**Redesigning a minibinder against a SnoaL-like domain protein from Micromonospora**

Target, a SnoaL-like domain-containing protein from Micromonospora (the chain may be one domain of it): MRDAERLVEQQYAMLLRRDVARLPDLYAPEAFYAMPGVTVRPIELPALLRTWTGAFPDLRIDPLGAVRTSGGAAVELRLSGTHTGTLHSPYGTVAPTGRSVSWEVADVVRARRGRIVAWRSYFDWSQLLDALGVQLEGLSRATQHDSLALPV

Starting binder, an 84-residue minibinder: MEELLYRVLGRFFRKLRRRRRRNGLSSYLVRQYFLRGAIAIDQMDDDSIENGKVFTESEISEVLEDQFDQVEREYRRRRRRRRR

This is the structural model for those sequences.
Amino acid sequence: MRDAERLVEQQYAMLLRRDVARLPDLYAPEAFYAMPGVTVRPIELPALLRTWTGAFPDLRIDPLGAVRTSGGAAVELRLSGTHTGTLHSPYGTVAPTGRSVSWEVADVVRARRGRIVAWRSYFDWSQLLDALGVQLEGLSRATQHDSLALPV
Amino acid sequence: MEELLYRVLGRFFRKLRRRRRRNGLSSYLVRQYFLRGAIAIDQMDDDSIENGKVFTESEISEVLEDQFDQVEREYRRRRRRRRR
């Protein structure tokens, strides 16, 4: 359906504008957003995405293509940015490295009645960490909830 | 279960990146590999949450490798048609 493609475009455009506070408006009440290491309710999504734009203030989103799925869409993106703020990973926090990096993400999105019901972002943390020059053994072994704390 | 699914998918993405560098795959095929892997994991993630299914690392890997094989066969078919 074209609802999912439209909602995906809206979310990317809003993130690029840093208009994250209104992103929950795109979601159904019982929906969720997930990425490796964290699942949040829509009301928590702005705080989660602010941790990413905090780590990469110049974060860019380049959609590379999409396919339709049953009840939704899947989109390949390239994300890129300069690592000048603290990055929170499931393996620990990463102090700013100053490196400019890019990594690949697949967003799999399901929509119903004009609202997002599930958004799962898939990417390889090791790709990102390798590009930052970070070795996993040098990171804190904090639990998922400890290493991905949301700003209050 | 989610942690295992993401970890195995990460290895799949790393394999795909290696093939992209070595073989010069078309943008279409790379996208199909990437997205089919993610879609398959998403379905397994739903099955785990909704139905309590538990997958072994080997089962997850087999599902991803099957997607890879299907795309490879589709690619060879498309190349053959273009040459004819």
């Amino acid at each position: 359906m074209r609802d999912a493609e439209r909602l995906v475009e809206q979310q990317y455009a809003m993130l690029l504008r840093r208009d994250v506070a209104r992103l929950p408006d795109l979601y159904a009440p019982e929906a969720f957003y997930a990425m490796p290491g964290v699942t949040v309710r829509p009301i928590e999504l702005p705080a989660l995405l602010r941790t990413w734009t905090g780590a990469f203030p110049d974060l860019r989103i380049d959609p590379l293509g999409a396919v339709r799925t049953s009840g939704g869409a899947a989109v390949e993106l390239r994300l890129s940015g300069t690592h000048t703020g603290t990055l929170h990973s499931p393996y620990g926090t990463v102090a700013p490295t100053g490196r400019s990096v890019s990594w690949e993400v697949a967003d799999v999105v399901r929509a119903r009645r004009g609202r997002i019901v599930a958004w799962r972002s898939y990417f390889d943390w090791s790709q990102l960490l390798d590009a930052l020059g970070v070795q996993l053994e040098g990171l804190s072994r904090a639990t998922q909830h400890d290493s991905l704390a949301l700003p209050v | 279960m989610e942690e295992l699914l993401y970890r195995v998918l990460g290895r799949f993405f790393r394999k795909l990146r290696r093939r992209r560098r070595r073989n010069g795959l078309s943008s279409y095929l790379v996208r199909q590999y990437f997205l089919r892997g993610a879609i398959a994991i998403d379905q397994m993630d739903d099955d785990s949450i909704e139905n309590g299914k538990v997958f072994t690392e080997s089962e997850i890997s087999e599902v991803l490798e099957d997607q890879f094989d299907q795309v490879e066969r589709e690619y060879r078919r498309r190349r053959r048609r273009r040459r004819r």

Everything below, structures and changes in binding alike, was computed; nothing was measured at the bench.

The site on the target is mostly β-strand. Its middle is lined with small or nonpolar side chains, among them A66, V67, T69, A74, V75, V105, A106 and V108, with the aromatic ring of Y122 close by. Charge surrounds that patch: E76, E104 and D124 are acidic, while R110 and R120 are basic. The starting binder met this surface with two helices. From helix 1, Y6, L9 and F13 touched Y122, and R14 and R17 formed salt bridges with D124. From helix 2, F34, L35 and I39 covered the nonpolar strands, while D42, D45 and D46 paired with the target's arginines. Helix 3 made no steady contact. Each step below was compared with the current lead, the best-predicted design up to that point.

1. The first step combined two helix 1 mutations, Y6R and G10M. Logged result: predicted affinity for the target improved, and the double mutant became the current lead. Y6 had rested on the target's M35, P36 and Y122; R6 kept P36 and Y122 and reached F123 instead of M35. G10 had hardly met D124, whereas M10 lay against both F123 and D124. The whole pose shifted, so F13 left Y122, F123 and D124 for E104, and R17 added a salt bridge with E104. A likely contributor is the side chain that M10 supplies where glycine has none, but the two mutations were not separated.

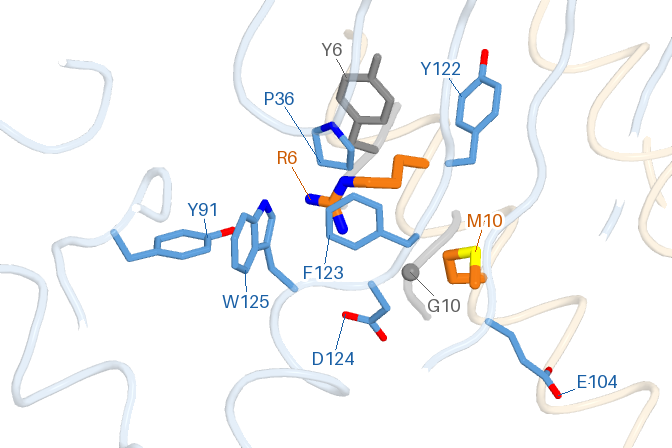
Close-up of Y6R and G10M, with the old side chains in gray, the new ones in orange and the target's P36, Y91, E104, Y122, F123, D124 and W125 in blue. Each close-up shows one of several predicted models, with close polar atoms joined by dashes; a bond that most other predictions lack is treated as absent in the text.

2. Next came a single mutation on helix 2, I39L. The model suggests that it leaves affinity for the target far lower than before, so the lead stayed as it was. I39 had sat against V67, T69 and A74, a small nonpolar stretch of the target's strands. With L39 the model could not settle on a reliable placement of the binder, so there are no new contacts to compare. Leucine is as greasy as isoleucine and the same size, differing only in where it branches. The contacts do not explain so large a predicted loss.

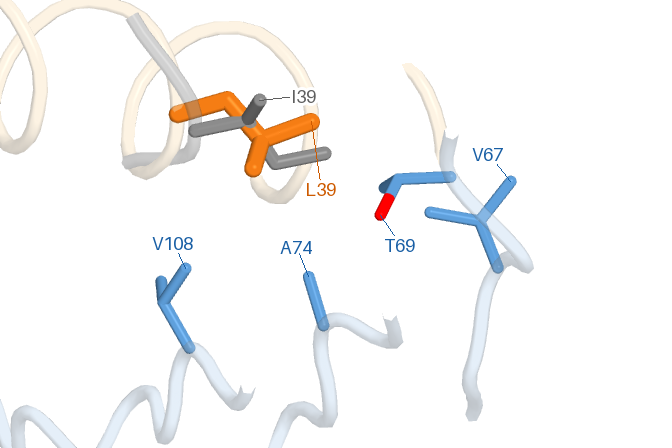
Close-up of I39L, with the target's V67, T69, A74 and V108.

3. Three helix 2 mutations were then made together: R36A, I39L and D42A. The set is worth a look, because it is predicted to improve binding to the target, and it became the current lead. R36 had touched V67, and A36 touched nothing steadily. L39 kept T69 and A74 but gave up V67. D42 had paired with R110 and R120 and lain against V108; A42 lost those salt bridges and rested on V108 and Y122. Elsewhere, R6 regained M35 and its side chain hydrogen-bonded to the backbone of S121, while R17 lost its salt bridge with E104. Perhaps a small nonpolar residue suits the V108 and Y122 surface, with D45 and D46 still there to pair with the arginines. The credit belongs to the set, and I39L had fared very differently alone.

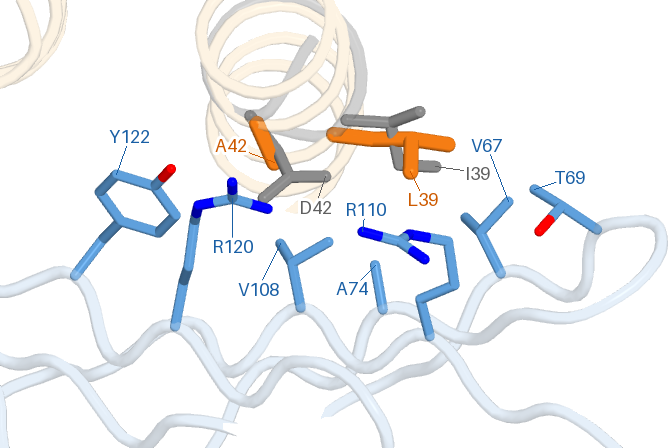
Close-up of D42A and I39L, with the target's V67, T69, A74, V108, R110, R120 and Y122.

4. This step joined L9V on helix 1 to A42H and D45I on helix 2. The predicted consequence was much weaker binding, and the lead was kept. In the lead, L9 touched Y122, A42 lay against V108 and Y122, and D45 held a salt bridge with R120. The model gave no dependable placement for the triple mutant, so the fate of each contact is unknown. One plausible factor is D45I, since isoleucine has no charge to offer R120, but nothing here separates it from the other two.

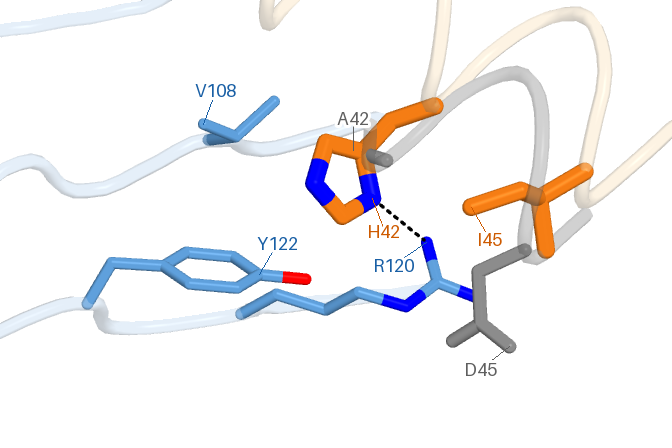
Close-up of A42H and D45I, with the target's V108, R120 and Y122.

5. F13M, on helix 1, was tried alone. Basically, the model has it pushing binding upward, and it was carried forward as the current lead. F13 had been lying against E104, while M13 made no steady contact with the target. R17 changed partners, taking up a salt bridge with E104 and dropping the one with D124, and L9 came away from Y122. A reasonable inference is that E104 is better matched by a positive charge than by a phenyl ring. The gain would then come from what R17 does, rather than from any contact made by the methionine.

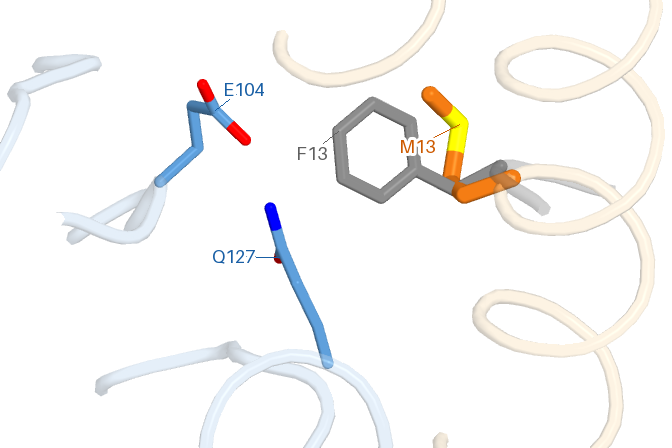
Close-up of F13M, with the target's E104 and Q127.

6. L9T on helix 1 was paired with V54T in a loop. If I had to sum up the pair's predicted effect in a word, it would be worse, and by a wide margin; the lead did not change. Neither L9 nor V54 had been in steady contact with the target, and the model could not place the double mutant with confidence. Both mutations put a polar residue where a greasy one had been, which may have disturbed the binder itself. The interface contacts do not settle it.

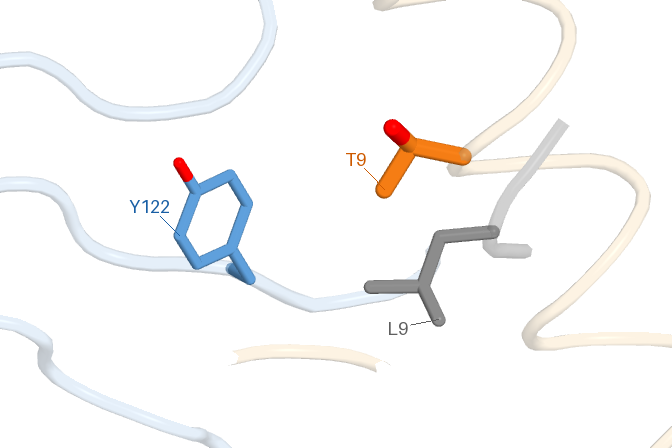
Close-up of L9T, with the variant laid onto the earlier design's pose and the target's Y122 drawn.

7. Here L9T was combined with Q43I on helix 2 and S61R on helix 3. Logged result: predicted affinity for the target worsened greatly, and the lead stood. None of the three original residues had a steady contact with the target, and the variant had no trustworthy placement. With three changes at once and no lost contact to point to, the cause cannot be assigned from this step.

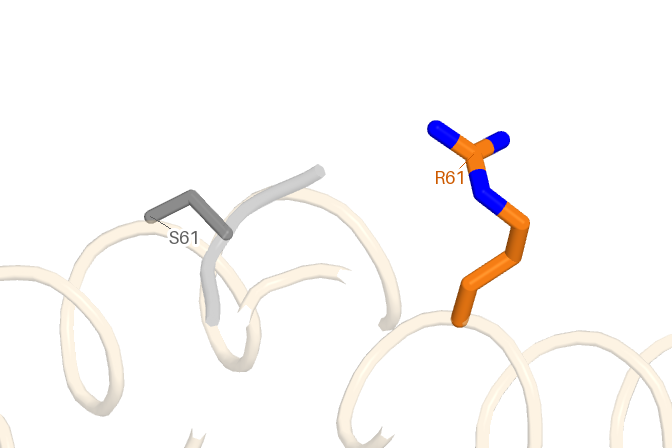
Close-up of S61R, with the variant laid onto the earlier design's pose and no target residue close enough to be drawn.

8. Two helix 2 mutations, L35V and A38S, were made together. The model suggests that they leave affinity for the target lower than before, so the lead was retained. L35 had covered A66, V67, A74, V75 and E76, one of the broadest contacts in the interface. V35 kept only E76. Position 38 rested on Y122 both before and after. The likeliest reason is size: valine is shorter than leucine and appears to leave the nonpolar strands less well covered. A38S kept its contact, though its share in the loss was not tested.

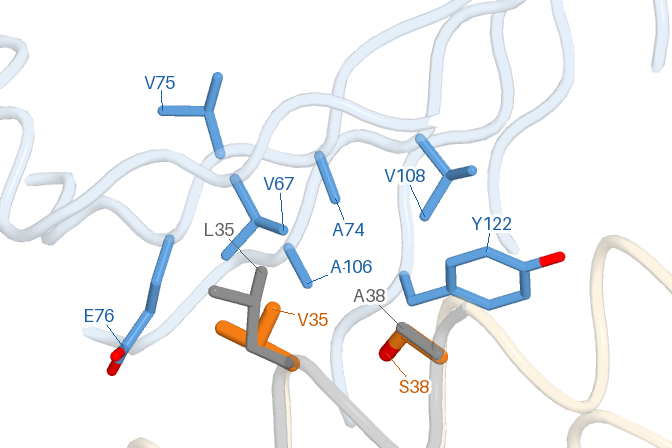
Close-up of L35V and A38S, with the target's V67, A74, V75, E76, A106, V108 and Y122.

9. F34I, also on helix 2, came next as a single mutation. It is worth a look, because it is predicted to impair binding to the target; the lead stayed in place. F34 had spanned E76, E104, V105, A106 and Y122, and I34 held on to E76 alone. There were gains elsewhere: L9 touched Y122, the side chain of R31 hydrogen-bonded to the backbone of the target's L64, and the binder's E50 formed a salt bridge with R110. They evidently did not make up for the loss in the model. Isoleucine is smaller than phenylalanine and has no ring, which probably explains the lost reach.

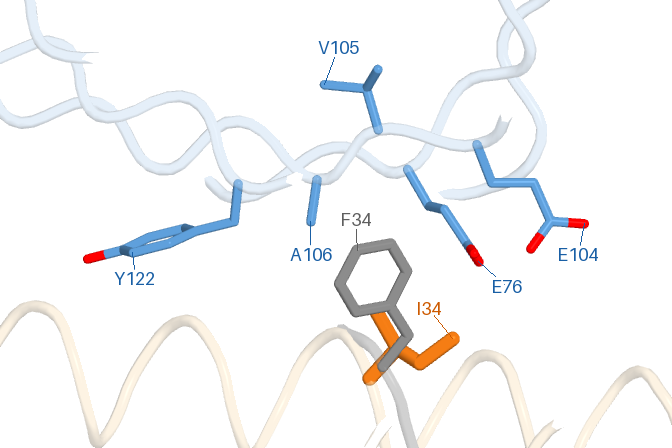
Close-up of F34I, with the target's E76, E104, V105, A106 and Y122.

10. L9T was then tested by itself. Its predicted consequence was much weaker binding, and the lead was unchanged. This isolates position 9: threonine there is enough to produce a large predicted loss, even though L9 had no steady contact with the target in the lead. The model again found no reliable placement. Since no direct contact was at stake, the leucine may matter to the binder's own packing, where a polar threonine would be a poor substitute.

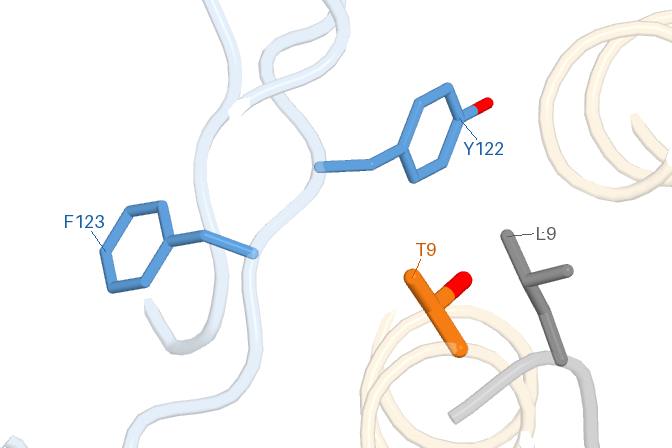
Close-up of L9T, with the variant laid onto the earlier design's pose and the target's Y122 and F123 drawn.

11. L9T was joined by I49H on helix 2 and E72L on helix 3. Basically, the set is predicted to push binding sharply downward, and the lead was kept. I49 had only grazed R120, and neither L9 nor E72 had a steady partner on the target. No dependable placement emerged. L9T alone had already brought a large predicted loss, so this result says little about I49H or E72L.

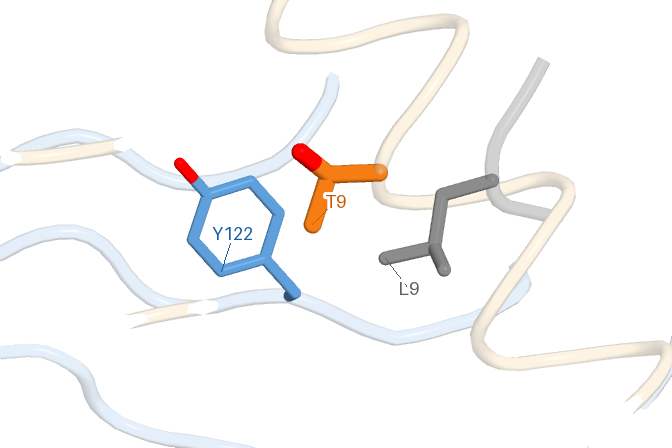
Close-up of L9T, with the target's Y122.

12. Q43I on helix 2 was paired with L64A on helix 3, the latter being the binder's own L64, not the target's. Summed up in a word, the predicted effect is worse, and heavily so; the lead held. Neither residue had touched the target steadily, and the model could not place the variant reliably. The contacts offer no explanation, and the pair alone does not show which mutation was responsible.

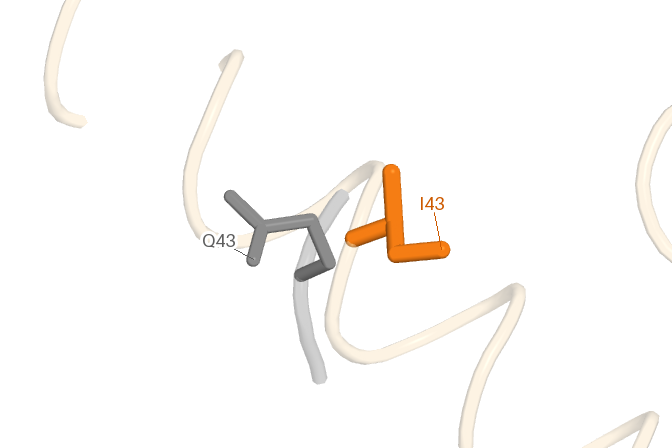
Close-up of Q43I, with the variant laid onto the earlier design's pose and no target residue close enough to be drawn.

13. Q43I was made on its own. Logged result: predicted affinity for the target worsened by a wide margin, leaving the lead as it was. So this mutation is sufficient for a large predicted loss without any partner. Q43 had no steady contact with the target, and the variant had no reliable placement. Trading a polar side chain for a greasy one may upset the helix's surroundings, but the interface does not show how.

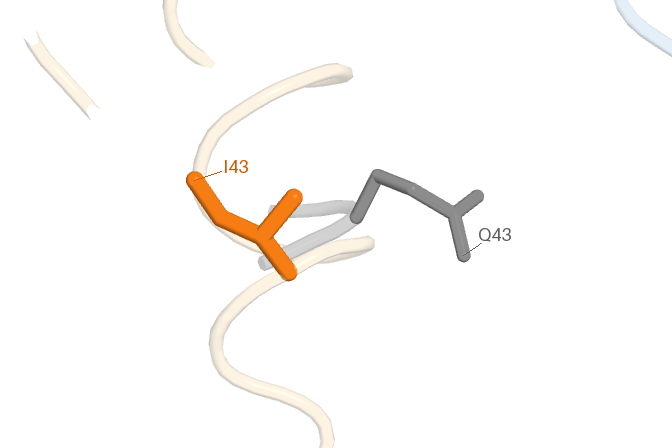
Close-up of Q43I, with the variant laid onto the earlier design's pose and no target residue close enough to be drawn.

14. S61R, on helix 3, was also tried alone. The model suggests that it leaves affinity for the target far lower than before, and the lead remained. Neither S61 nor R61 made steady contact with the target. The visible changes were on helix 1, where R6 lost M35 and R17 lost its hydrogen bond to Q127. Those losses look modest beside the size of the predicted drop, so the contacts explain it only in part at best.

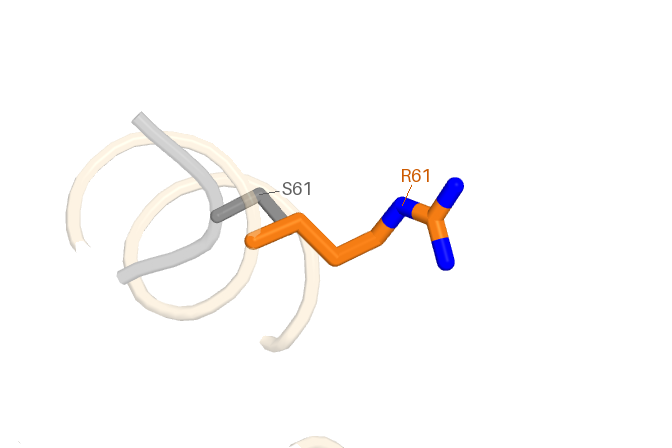
Close-up of S61R, with no target residue close enough to be drawn.

15. R6H returned to helix 1. It is worth a look, because it is predicted to impair binding to the target severely; the lead was not replaced. R6 had lain against M35, P36 and Y122, with its side chain hydrogen-bonded to the backbone of S121. H6 kept only Y122. The pose shifted too, and R17 lost both its salt bridge with E104 and its hydrogen bond to Q127. Histidine is shorter than arginine, which probably accounts for the lost reach at position 6.

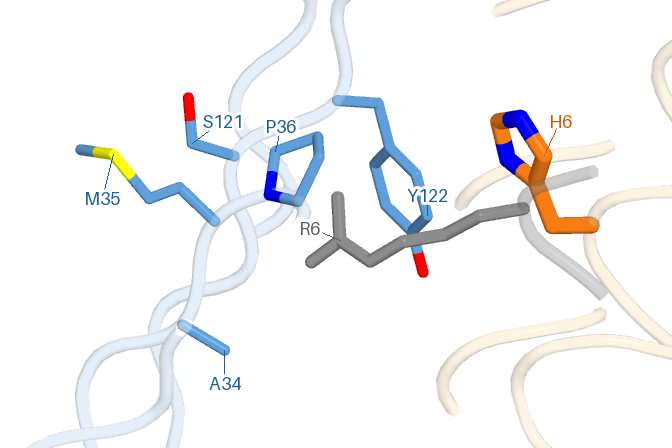
Close-up of R6H, with the target's A34, M35, P36, S121 and Y122.

16. L9T, Q32T on helix 2 and S61R were combined. The predicted consequence was much weaker binding, and the lead stayed as it was. Q32 had barely brushed E76, and the other two positions had no steady contact. The model gave no reliable placement. L9T and S61R had each brought a large predicted loss alone, so the effect of Q32T cannot be read from this set.

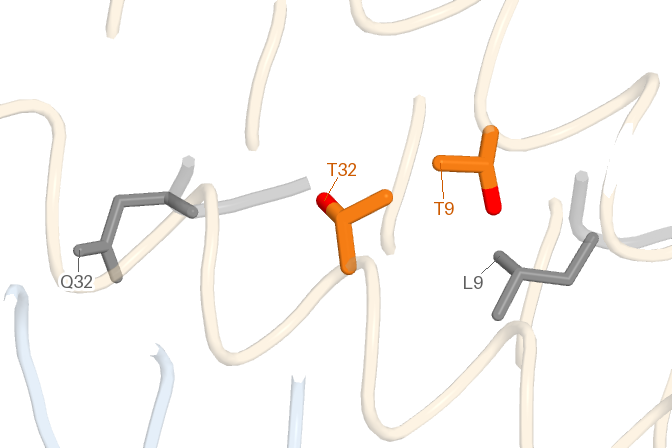
Close-up of Q32T and L9T, with the variant laid onto the earlier design's pose and no target residue close enough to be drawn.

The best design overall was the one from step 5, carrying Y6R, G10M, F13M, R36A, I39L and D42A. It is predicted to bind far better than the start, with a confidently modelled interface.

Final binder: MEELLRRVLMRFMRKLRRRRRRNGLSSYLVRQYFLAGALAIAQMDDDSIENGKVFTESEISEVLEDQFDQVEREYRRRRRRRRR

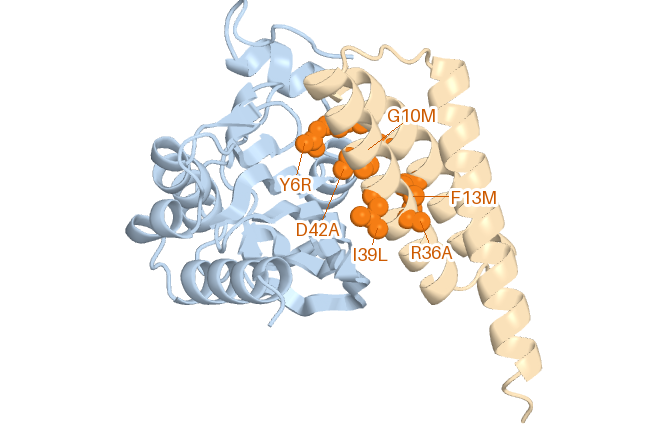
The whole final complex, with the target in pale blue, the binder in pale orange and the side chains that differ from the start shown as orange spheres.

What this target wants, as far as the predictions go, is a greasy center with well-placed charge around it. On helix 2, F34 and L35 carry the center: the predictions favor a large aromatic at 34 over isoleucine, and leucine at 35 over valine, though that second comparison came with A38S. Alanine at 42 suits V108 and Y122 in the final design, but it arrived with two other mutations. Leucine at 39 is acceptable in that same set, yet it was predicted to be harmful alone in an earlier background, so it should not be treated as a general improvement.

Around the center, opposite charges do the work. R14 pairs with D124, R17 with E104, D45 with R120, and D46 with both R110 and R120. Keeping these charges is sensible, although none was tested by a mutation of its own. At position 6, the predictions clearly favor arginine over histidine; its advantage over tyrosine was seen only together with G10M. Methionine at 10 adds contact with Y122, F123 and D124, with the same caveat. Methionine at 13 is favored over phenylalanine, apparently without touching the target itself.

The last lesson concerns residues away from the interface. L9T, Q43I and S61R were each predicted to be very damaging alone, though none replaced a residue in steady contact with the target. The predictions therefore favor leaving L9, Q43 and S61 as they are, and not assuming that a position is free to change because it does not touch the target.